Researcher: The target is a HicA family toxin from a type II toxin-antitoxin system of Bacillales, and the binder is a 94-residue minibinder.

Target sequence: MSKKYKLYQDLKNRKKGRSYDELVSLLRKYGFRVDESKGKGSHCPVVHEKYSDLYWTLSRKKPMGVYHVKKVVKLVEEVLDRE

Starting binder: HKVSFPAARGLAMLVLNMVAKSIKKNGMSESDPHYDDVLAKMFQRFMKRVVKYFQANITNEEYEKYQAEIDARLSAKFKDLIDREVAEEIRKHQ

This is the structural model for those sequences.
């Protein structure tokens, strides 16, 4: 079982208390580009490098709510389903 | 046609900026506990609609060459709809 698949399963099964860094790590492992803007705005867009119809946005500086964790997990599941 | 990654990246930034501006206009500050959820929901909704319009009306090559002009046209086309639906979404949290 790969490191990225273990991280996906962990986030899928335990959604409370997750950080921005954990979500970004999972997203990048599955081919998403997370554009962290320099010095401005707390939000960054998320776009998949191959499947450009997969996108989201994250706050860089706030604790992650379960809603955002659920959406990130769903995005990764869509990538898994296509590959 | 497929939206290229550079075009999708540009459209994502455009939509994010438009939605964020609209939320501020509707009186919800970034410190509001619902701000991130409203932003993310409206971003997803309007990104889908802007991409659909882009696919029907604009090529990847045109966007790469004329991004500023096309961003202005997209902003003008979607501004009122964004303002209306953002206002509606914010009311759900009041």
């Amino acid at each position: 079982m790969s490191k990225k698949y273990k991280l996906y399963q962990d986030l899928k099964n335990r959604k409370k208390g997750r950080s921005y860094d954990e979500l970004v790590s999972l997203l990048r492992k599955y081919g998403f580009r997370v554009d962290e803007s320099k010095g401005k705005g707390s939000h960054c867009p998320v776009v998949h490098e191959k499947y450009s119809d997969l996108y989201w946005t994250l706050s860089r500086k706030k604790p992650m709510g379960v809603y955002h964790v659920k959406k990130v997990v769903k995005l990764v599941e869509e990538v898994l389903d296509r590959e | 046609h497929k939206v290229s990654f550079p075009a999708a990246r540009g459209l994502a930034m455009l939509v994010l900026n438009m939605v964020a501006k609209s939320i501020k206009k509707n009186g919800m500050s970034e410190s509001d506990p619902h701000y991130d959820d409203v932003l993310a929901k409206m971003f997803q909704r309007f990104m889908k609609r802007v991409v659909k319009y882009f696919q029907a009306n604009i090529t990847n090559e045109e966007y790469e060459k004329y991004q500023a002009e096309i961003d202005a046209r997209l902003s003008a086309k979607f501004k009122d709809l964004i303002d209306r639906e953002v206002a509606e979404e914010i009311r759900k949290h009041q």

Where do they meet?

Modeller: Mainly along the target's strands, which carry R33, H43, P45, V47, H48, Y55, W56 and T57, and at loop residues such as D35, E49 and S52. The binder covers this site with its first two helices. All structures and outcomes here come from computation, not measurement.

Researcher: What happens with M13→R and L39→V in the binder?

Modeller: The pair is a predicted gain and becomes the incumbent. In helix 1, M13 rests against target P45, whereas arginine forms a salt bridge with target D35, replacing the one from binder R9. In helix 2, valine keeps leucine's contact with target H43. Position 13 may be better placed to reach the acid, but neither replacement can be credited alone.

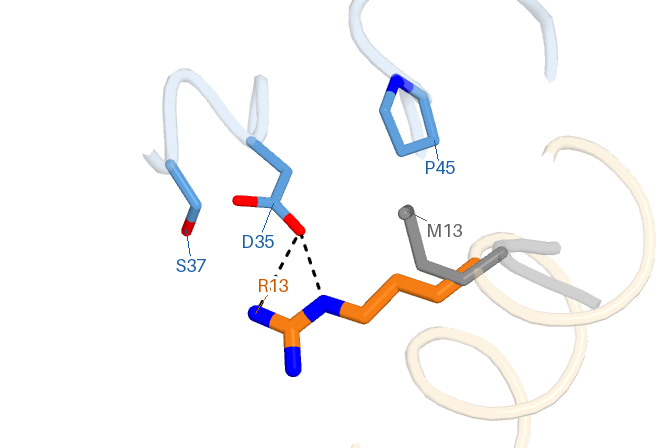
M13→R near target D35, S37 and P45, with the old side chain gray, the new one orange and target residues blue. Only one of the repeated predictions is pictured each time, with dashes for its possible hydrogen bonds; the text follows the consensus of the predictions, so the two can differ.

Researcher: And A8→E, in helix 1?

Modeller: That design scores far below the incumbent. Alanine only grazes target V47 and S52. Glutamate presses against both, and the backbone hydrogen bond from binder V3 to target S52 disappears. A long, charged side chain probably crowds this partly nonpolar spot.

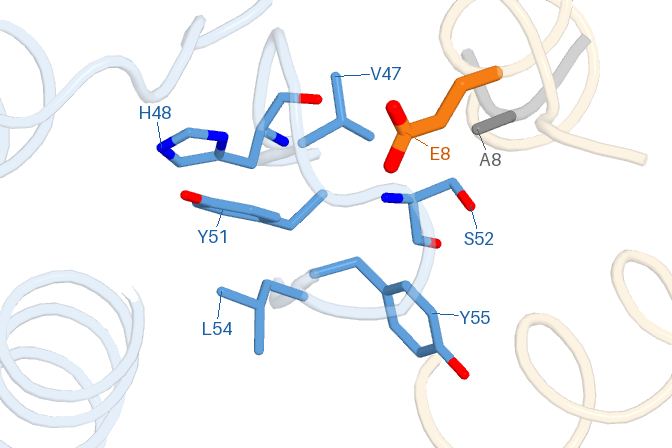
A8→E with target V47, S52 and Y55.

Researcher: How does L16→H fare, further along that helix?

Modeller: It is a large predicted loss. Leucine lies against target H43 and P45. Histidine keeps the first contact, gives up the second and hydrogen-bonds to target T57. The new bond apparently cannot pay for fitting a rigid polar ring here.

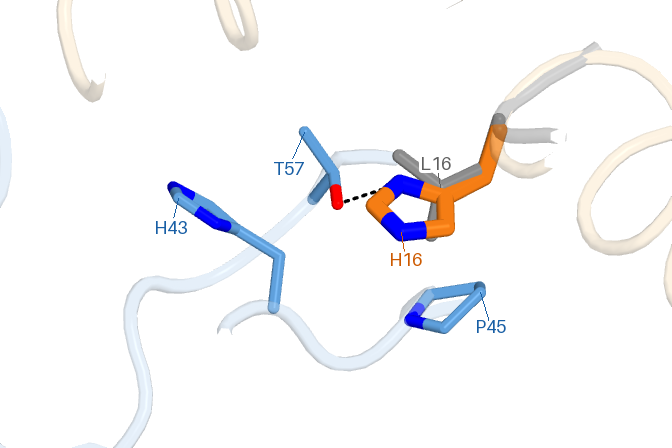
L16→H with target H43, P45 and T57.

Researcher: What about R13→Y together with M47→D, in helix 2?

Modeller: They are expected to reduce affinity sharply. In the incumbent, R13 pairs with target D35 and M47 leans on target Y55. The new design cannot be placed reliably, so its contacts are unknown. Removing the positive charge or putting an acid beside an aromatic ring could each be costly.

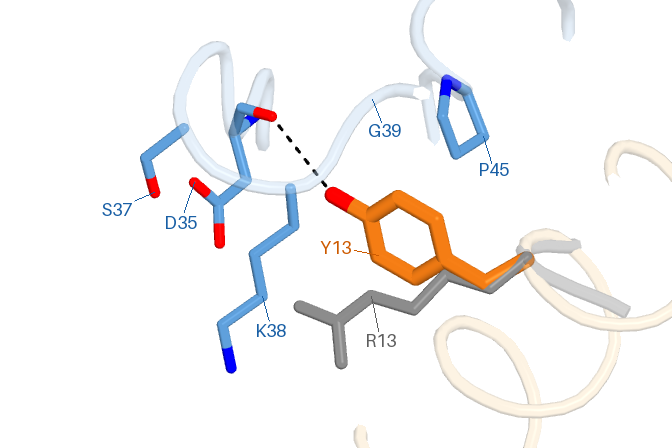
R13→Y with target D35, K38 and P45.

Researcher: Suppose helix 1 takes F5→L and L16→A.

Modeller: That makes a much poorer predicted binder. F5 spans target R33, V47 and E49, while leucine reaches only E49. Alanine at 16 loses target H43 and just brushes P45. New hydrogen bonds from binder E30 and Q44 to target K61 and Y55, respectively, do not compensate. Both replacements shed nonpolar surface, and either could be responsible.

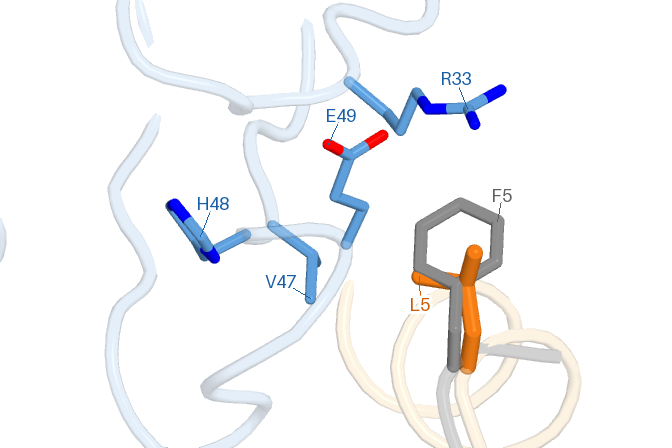
F5→L with target R33, V47, H48 and E49.

Researcher: What does V3→N do, in the binder's opening loop?

Modeller: It brings a large predicted loss. The backbone hydrogen bond to target S52 goes, and asparagine only skims target K50. Binder F5 also leaves target R33, V47 and E49 for S52. Although some contacts form elsewhere, this suggests that valine helps hold that end of the binder in register.

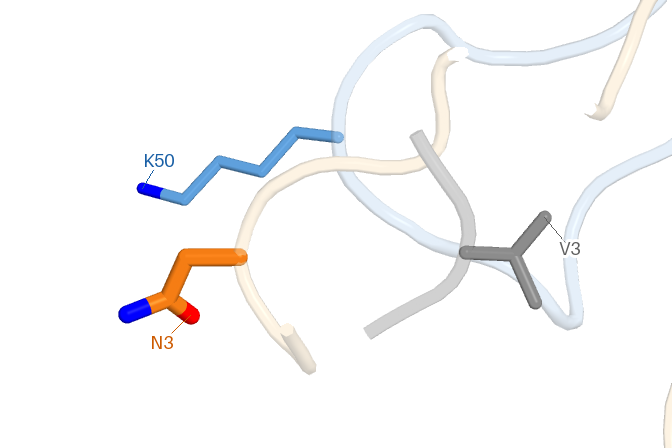
V3→N near target K50, with the old binder laid onto the new pose.

Researcher: And S31→E, in the loop between helices 1 and 2?

Modeller: Predicted affinity is essentially unchanged, so serine stays. It has no steady target contact, and glutamate hardly reaches target K62, while binder D36 loses a hydrogen bond to target S59. Opposite charges meeting so loosely probably contribute little.

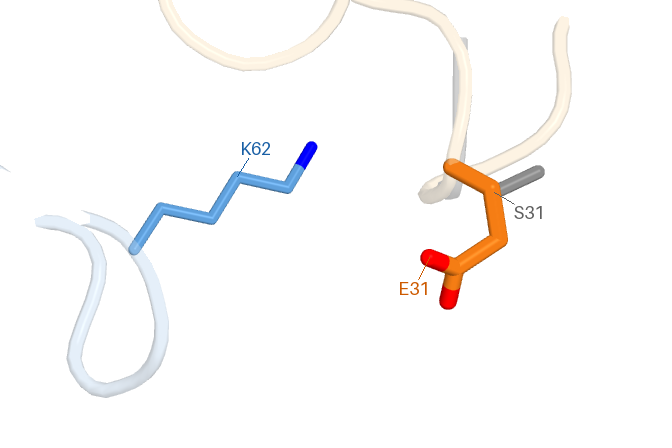
S31→E near target K62.

Researcher: How about M47→F?

Modeller: It scores far below the incumbent. Both side chains sit against target Y55, so the contacts do not explain the drop. Flexible methionine may settle against the tyrosine in a way that a rigid ring cannot.

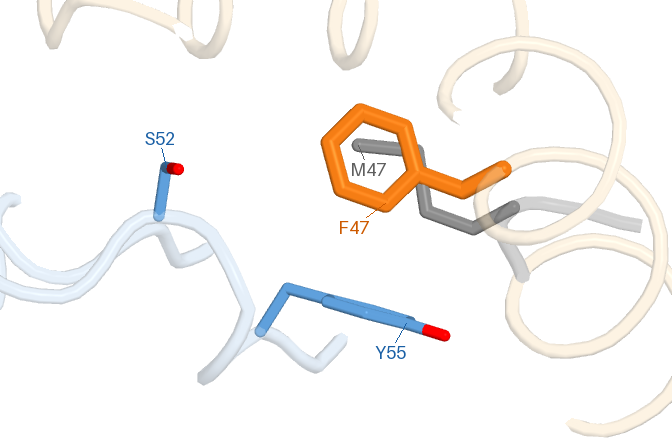
M47→F with target S52 and Y55.

Researcher: What comes of V39→Y with K48→F, both in helix 2?

Modeller: The design is a poorer predicted binder. Tyrosine touches target H43 as valine does. Binder position 48 goes from a glancing contact with target Y55 to a backbone hydrogen bond, and binder R13 gains contact with target K38. These contacts offer no clear cause, and the two replacements cannot be separated.

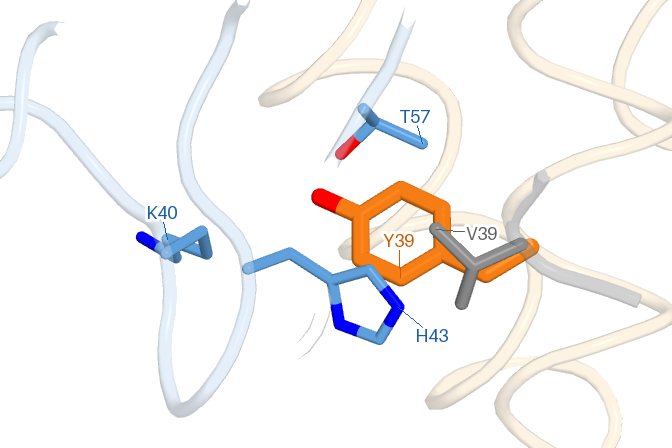
V39→Y with target K40, H43 and T57.

Researcher: And F43→L, in the same helix?

Modeller: It is expected to reduce affinity greatly. Phenylalanine lies across target W56 and T57, whereas leucine retains only T57. The broad aromatic ring seems to be needed to reach the tryptophan.

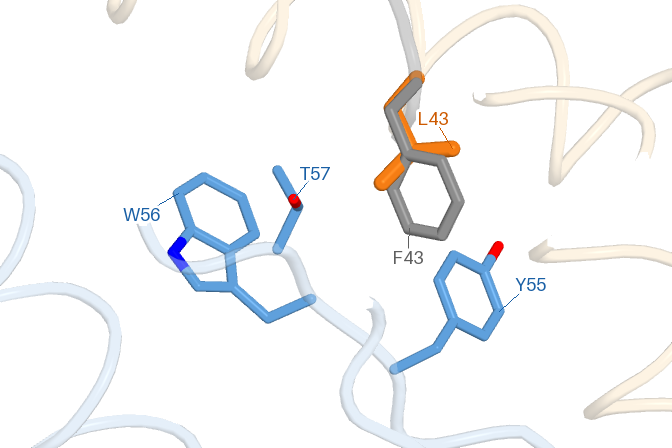
F43→L with target Y55, W56 and T57.

Researcher: What does L16→T give?

Modeller: A predicted gain, and this design becomes the incumbent. Threonine trades leucine's contacts with target H43 and P45 for packing and a hydrogen bond with target T57. Binder A8, D36 and A40 gain contacts with target V47, H68 and Y67, respectively, though D36 loses its bond to target H43. Histidine also bonds to T57, so the advantage probably lies in making that bond with a compact side chain.

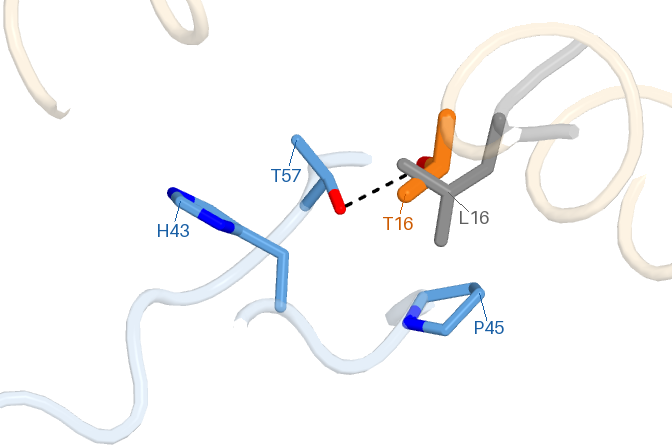
L16→T with target H43, P45 and T57.

Researcher: On that background, what about F43→V?

Modeller: The result is a far poorer predicted binder. The ring here covers target Y55, W56 and T57, and valine touches only T57. Binder T16 also loses its hold on that threonine, and hydrogen bonds gained elsewhere do not make up for it. As with leucine, hydrophobicity without the ring's reach appears insufficient.

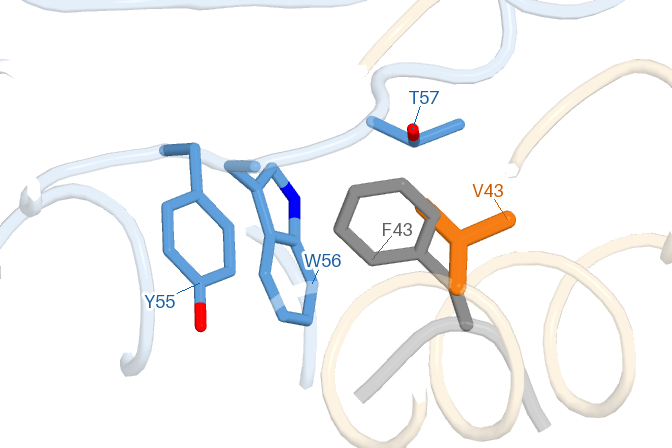
F43→V with target Y55, W56 and T57.

Researcher: How does A40→T do, in helix 2?

Modeller: It is expected to enhance affinity and is carried forward. Alanine contacts target W56 and Y67, and threonine keeps only W56. Binder D36 gains hydrogen bonds to target H43 and H68 while losing the one to S59, and binder A8 and T16 shed some packing. The larger side chain may seat the helix better against the tryptophan.

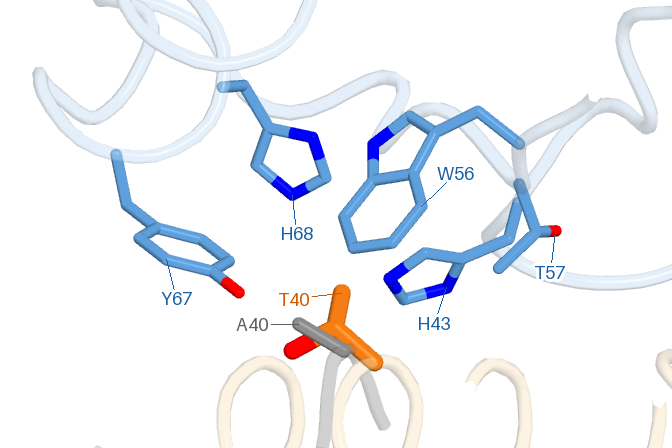
A40→T with target H43, W56, Y67 and H68.

Researcher: And T40→V at that same position?

Modeller: It scores about level with the incumbent, so threonine remains. Valine keeps target W56 and adds Y67. The two side chains have nearly the same shape, which suggests that a small branched group matters more here than the hydroxyl.

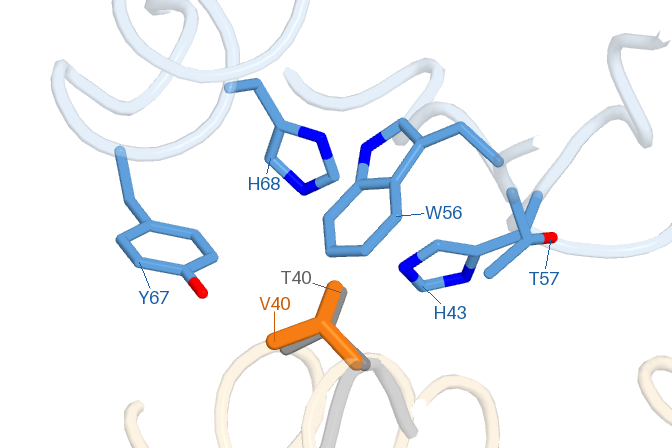
T40→V with target H43, W56, Y67 and H68.

Researcher: What happens with A8→Q plus T16→H?

Modeller: Together they are a predicted loss. Alanine touches target S52; glutamine adds target V47 and a hydrogen bond to the S52 backbone. Histidine keeps the bond to target T57 and adds H43 and P45. However, binder V3 loses its bond to target S52, and binder F5 loses target H48. The added bulk may displace existing contacts, though neither replacement is isolated here.

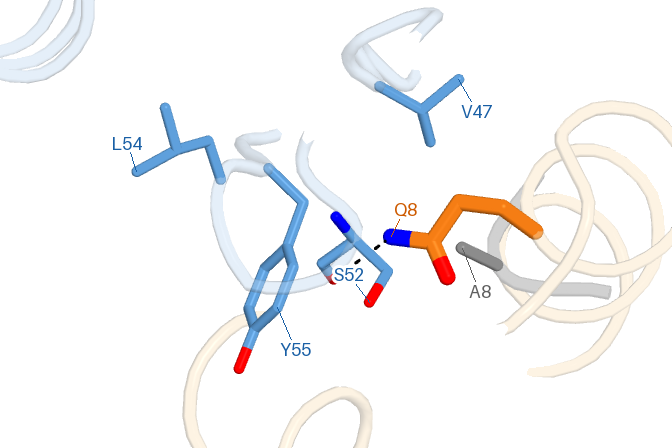
A8→Q with target V47, S52, L54 and Y55.

Researcher: What about E30→M, in the loop before helix 2?

Modeller: There is no appreciable predicted change, and the incumbent stands. Glutamate and methionine both merely brush target S42, so the nonpolar side chain probably finds little to bury.

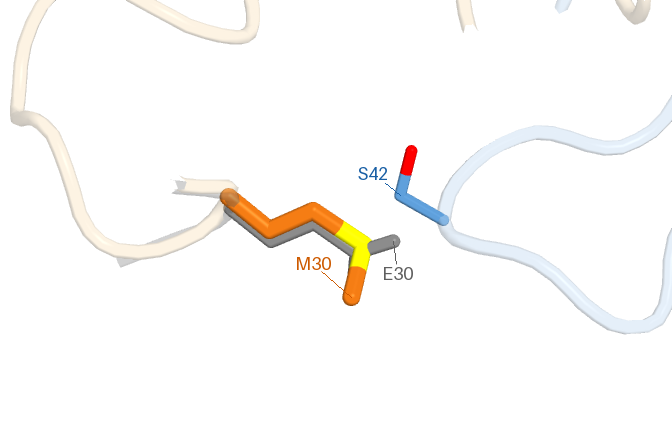
E30→M near target S42.

Researcher: And E30→T?

Modeller: It scores about the same as the incumbent, so glutamate stays. A faint contact with target S42 gives way to a faint one with target K61, which fits a position on the rim of the interface.

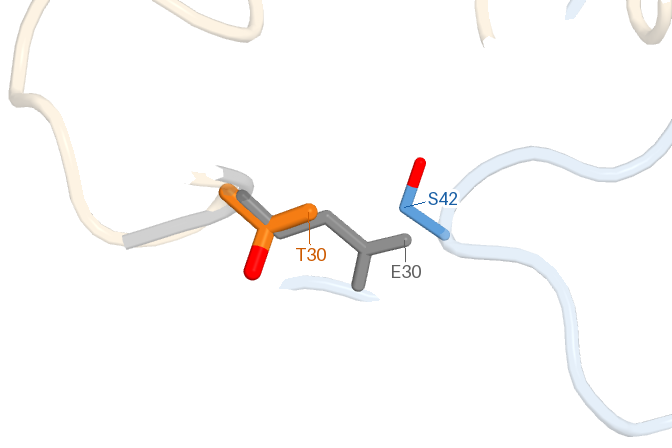
E30→T near target S42.

Researcher: Which design is best overall?

Modeller: The one carrying M13→R, L16→T, L39→V and A40→T. It is a far better predicted binder than the start, with a confidently modelled interface.

Final binder: HKVSFPAARGLARLVTNMVAKSIKKNGMSESDPHYDDVVTKMFQRFMKRVVKYFQANITNEEYEKYQAEIDARLSAKFKDLIDREVAEEIRKHQ

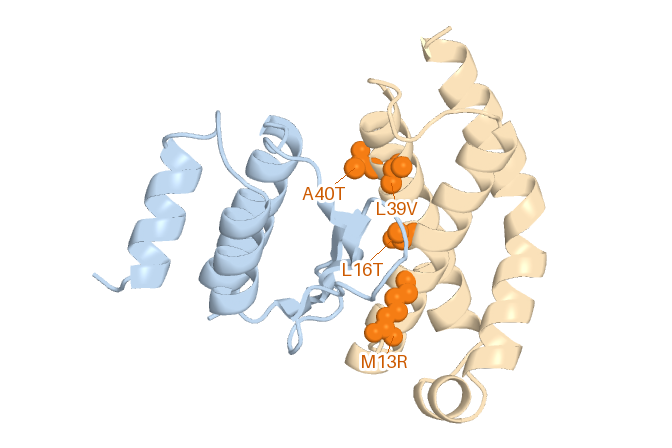
The final complex, with the target pale blue, the binder pale orange and side chains that differ from the start as orange spheres.

Researcher: So what does this target want from a binder?

Modeller: On helix 2, the predictions favor an aromatic F43 across target Y55, W56 and T57, a flexible M47 against Y55, and a small branched residue, threonine or valine, at 40 against W56. Binder Y35 and V39 lie against target H43, while binder D36 hydrogen-bonds to target H43 and H68.

Nearer the binder's start, they favor V3 with its backbone bond to target S52, a small alanine at 8, and a compact threonine at 16 bonding to target T57. Binder F5 over target V47 and its neighbours, and binder R13 opposite target D35, also look useful, though that evidence comes from paired replacements. Binder positions 30 and 31 appear tolerant.

The predictions argue against shrinking binder F43, and against asparagine at 3, long side chains at 8, histidine at 16 and phenylalanine at 47. An added contact or hydrogen bond is no assurance of a predicted gain, especially when it costs an existing one.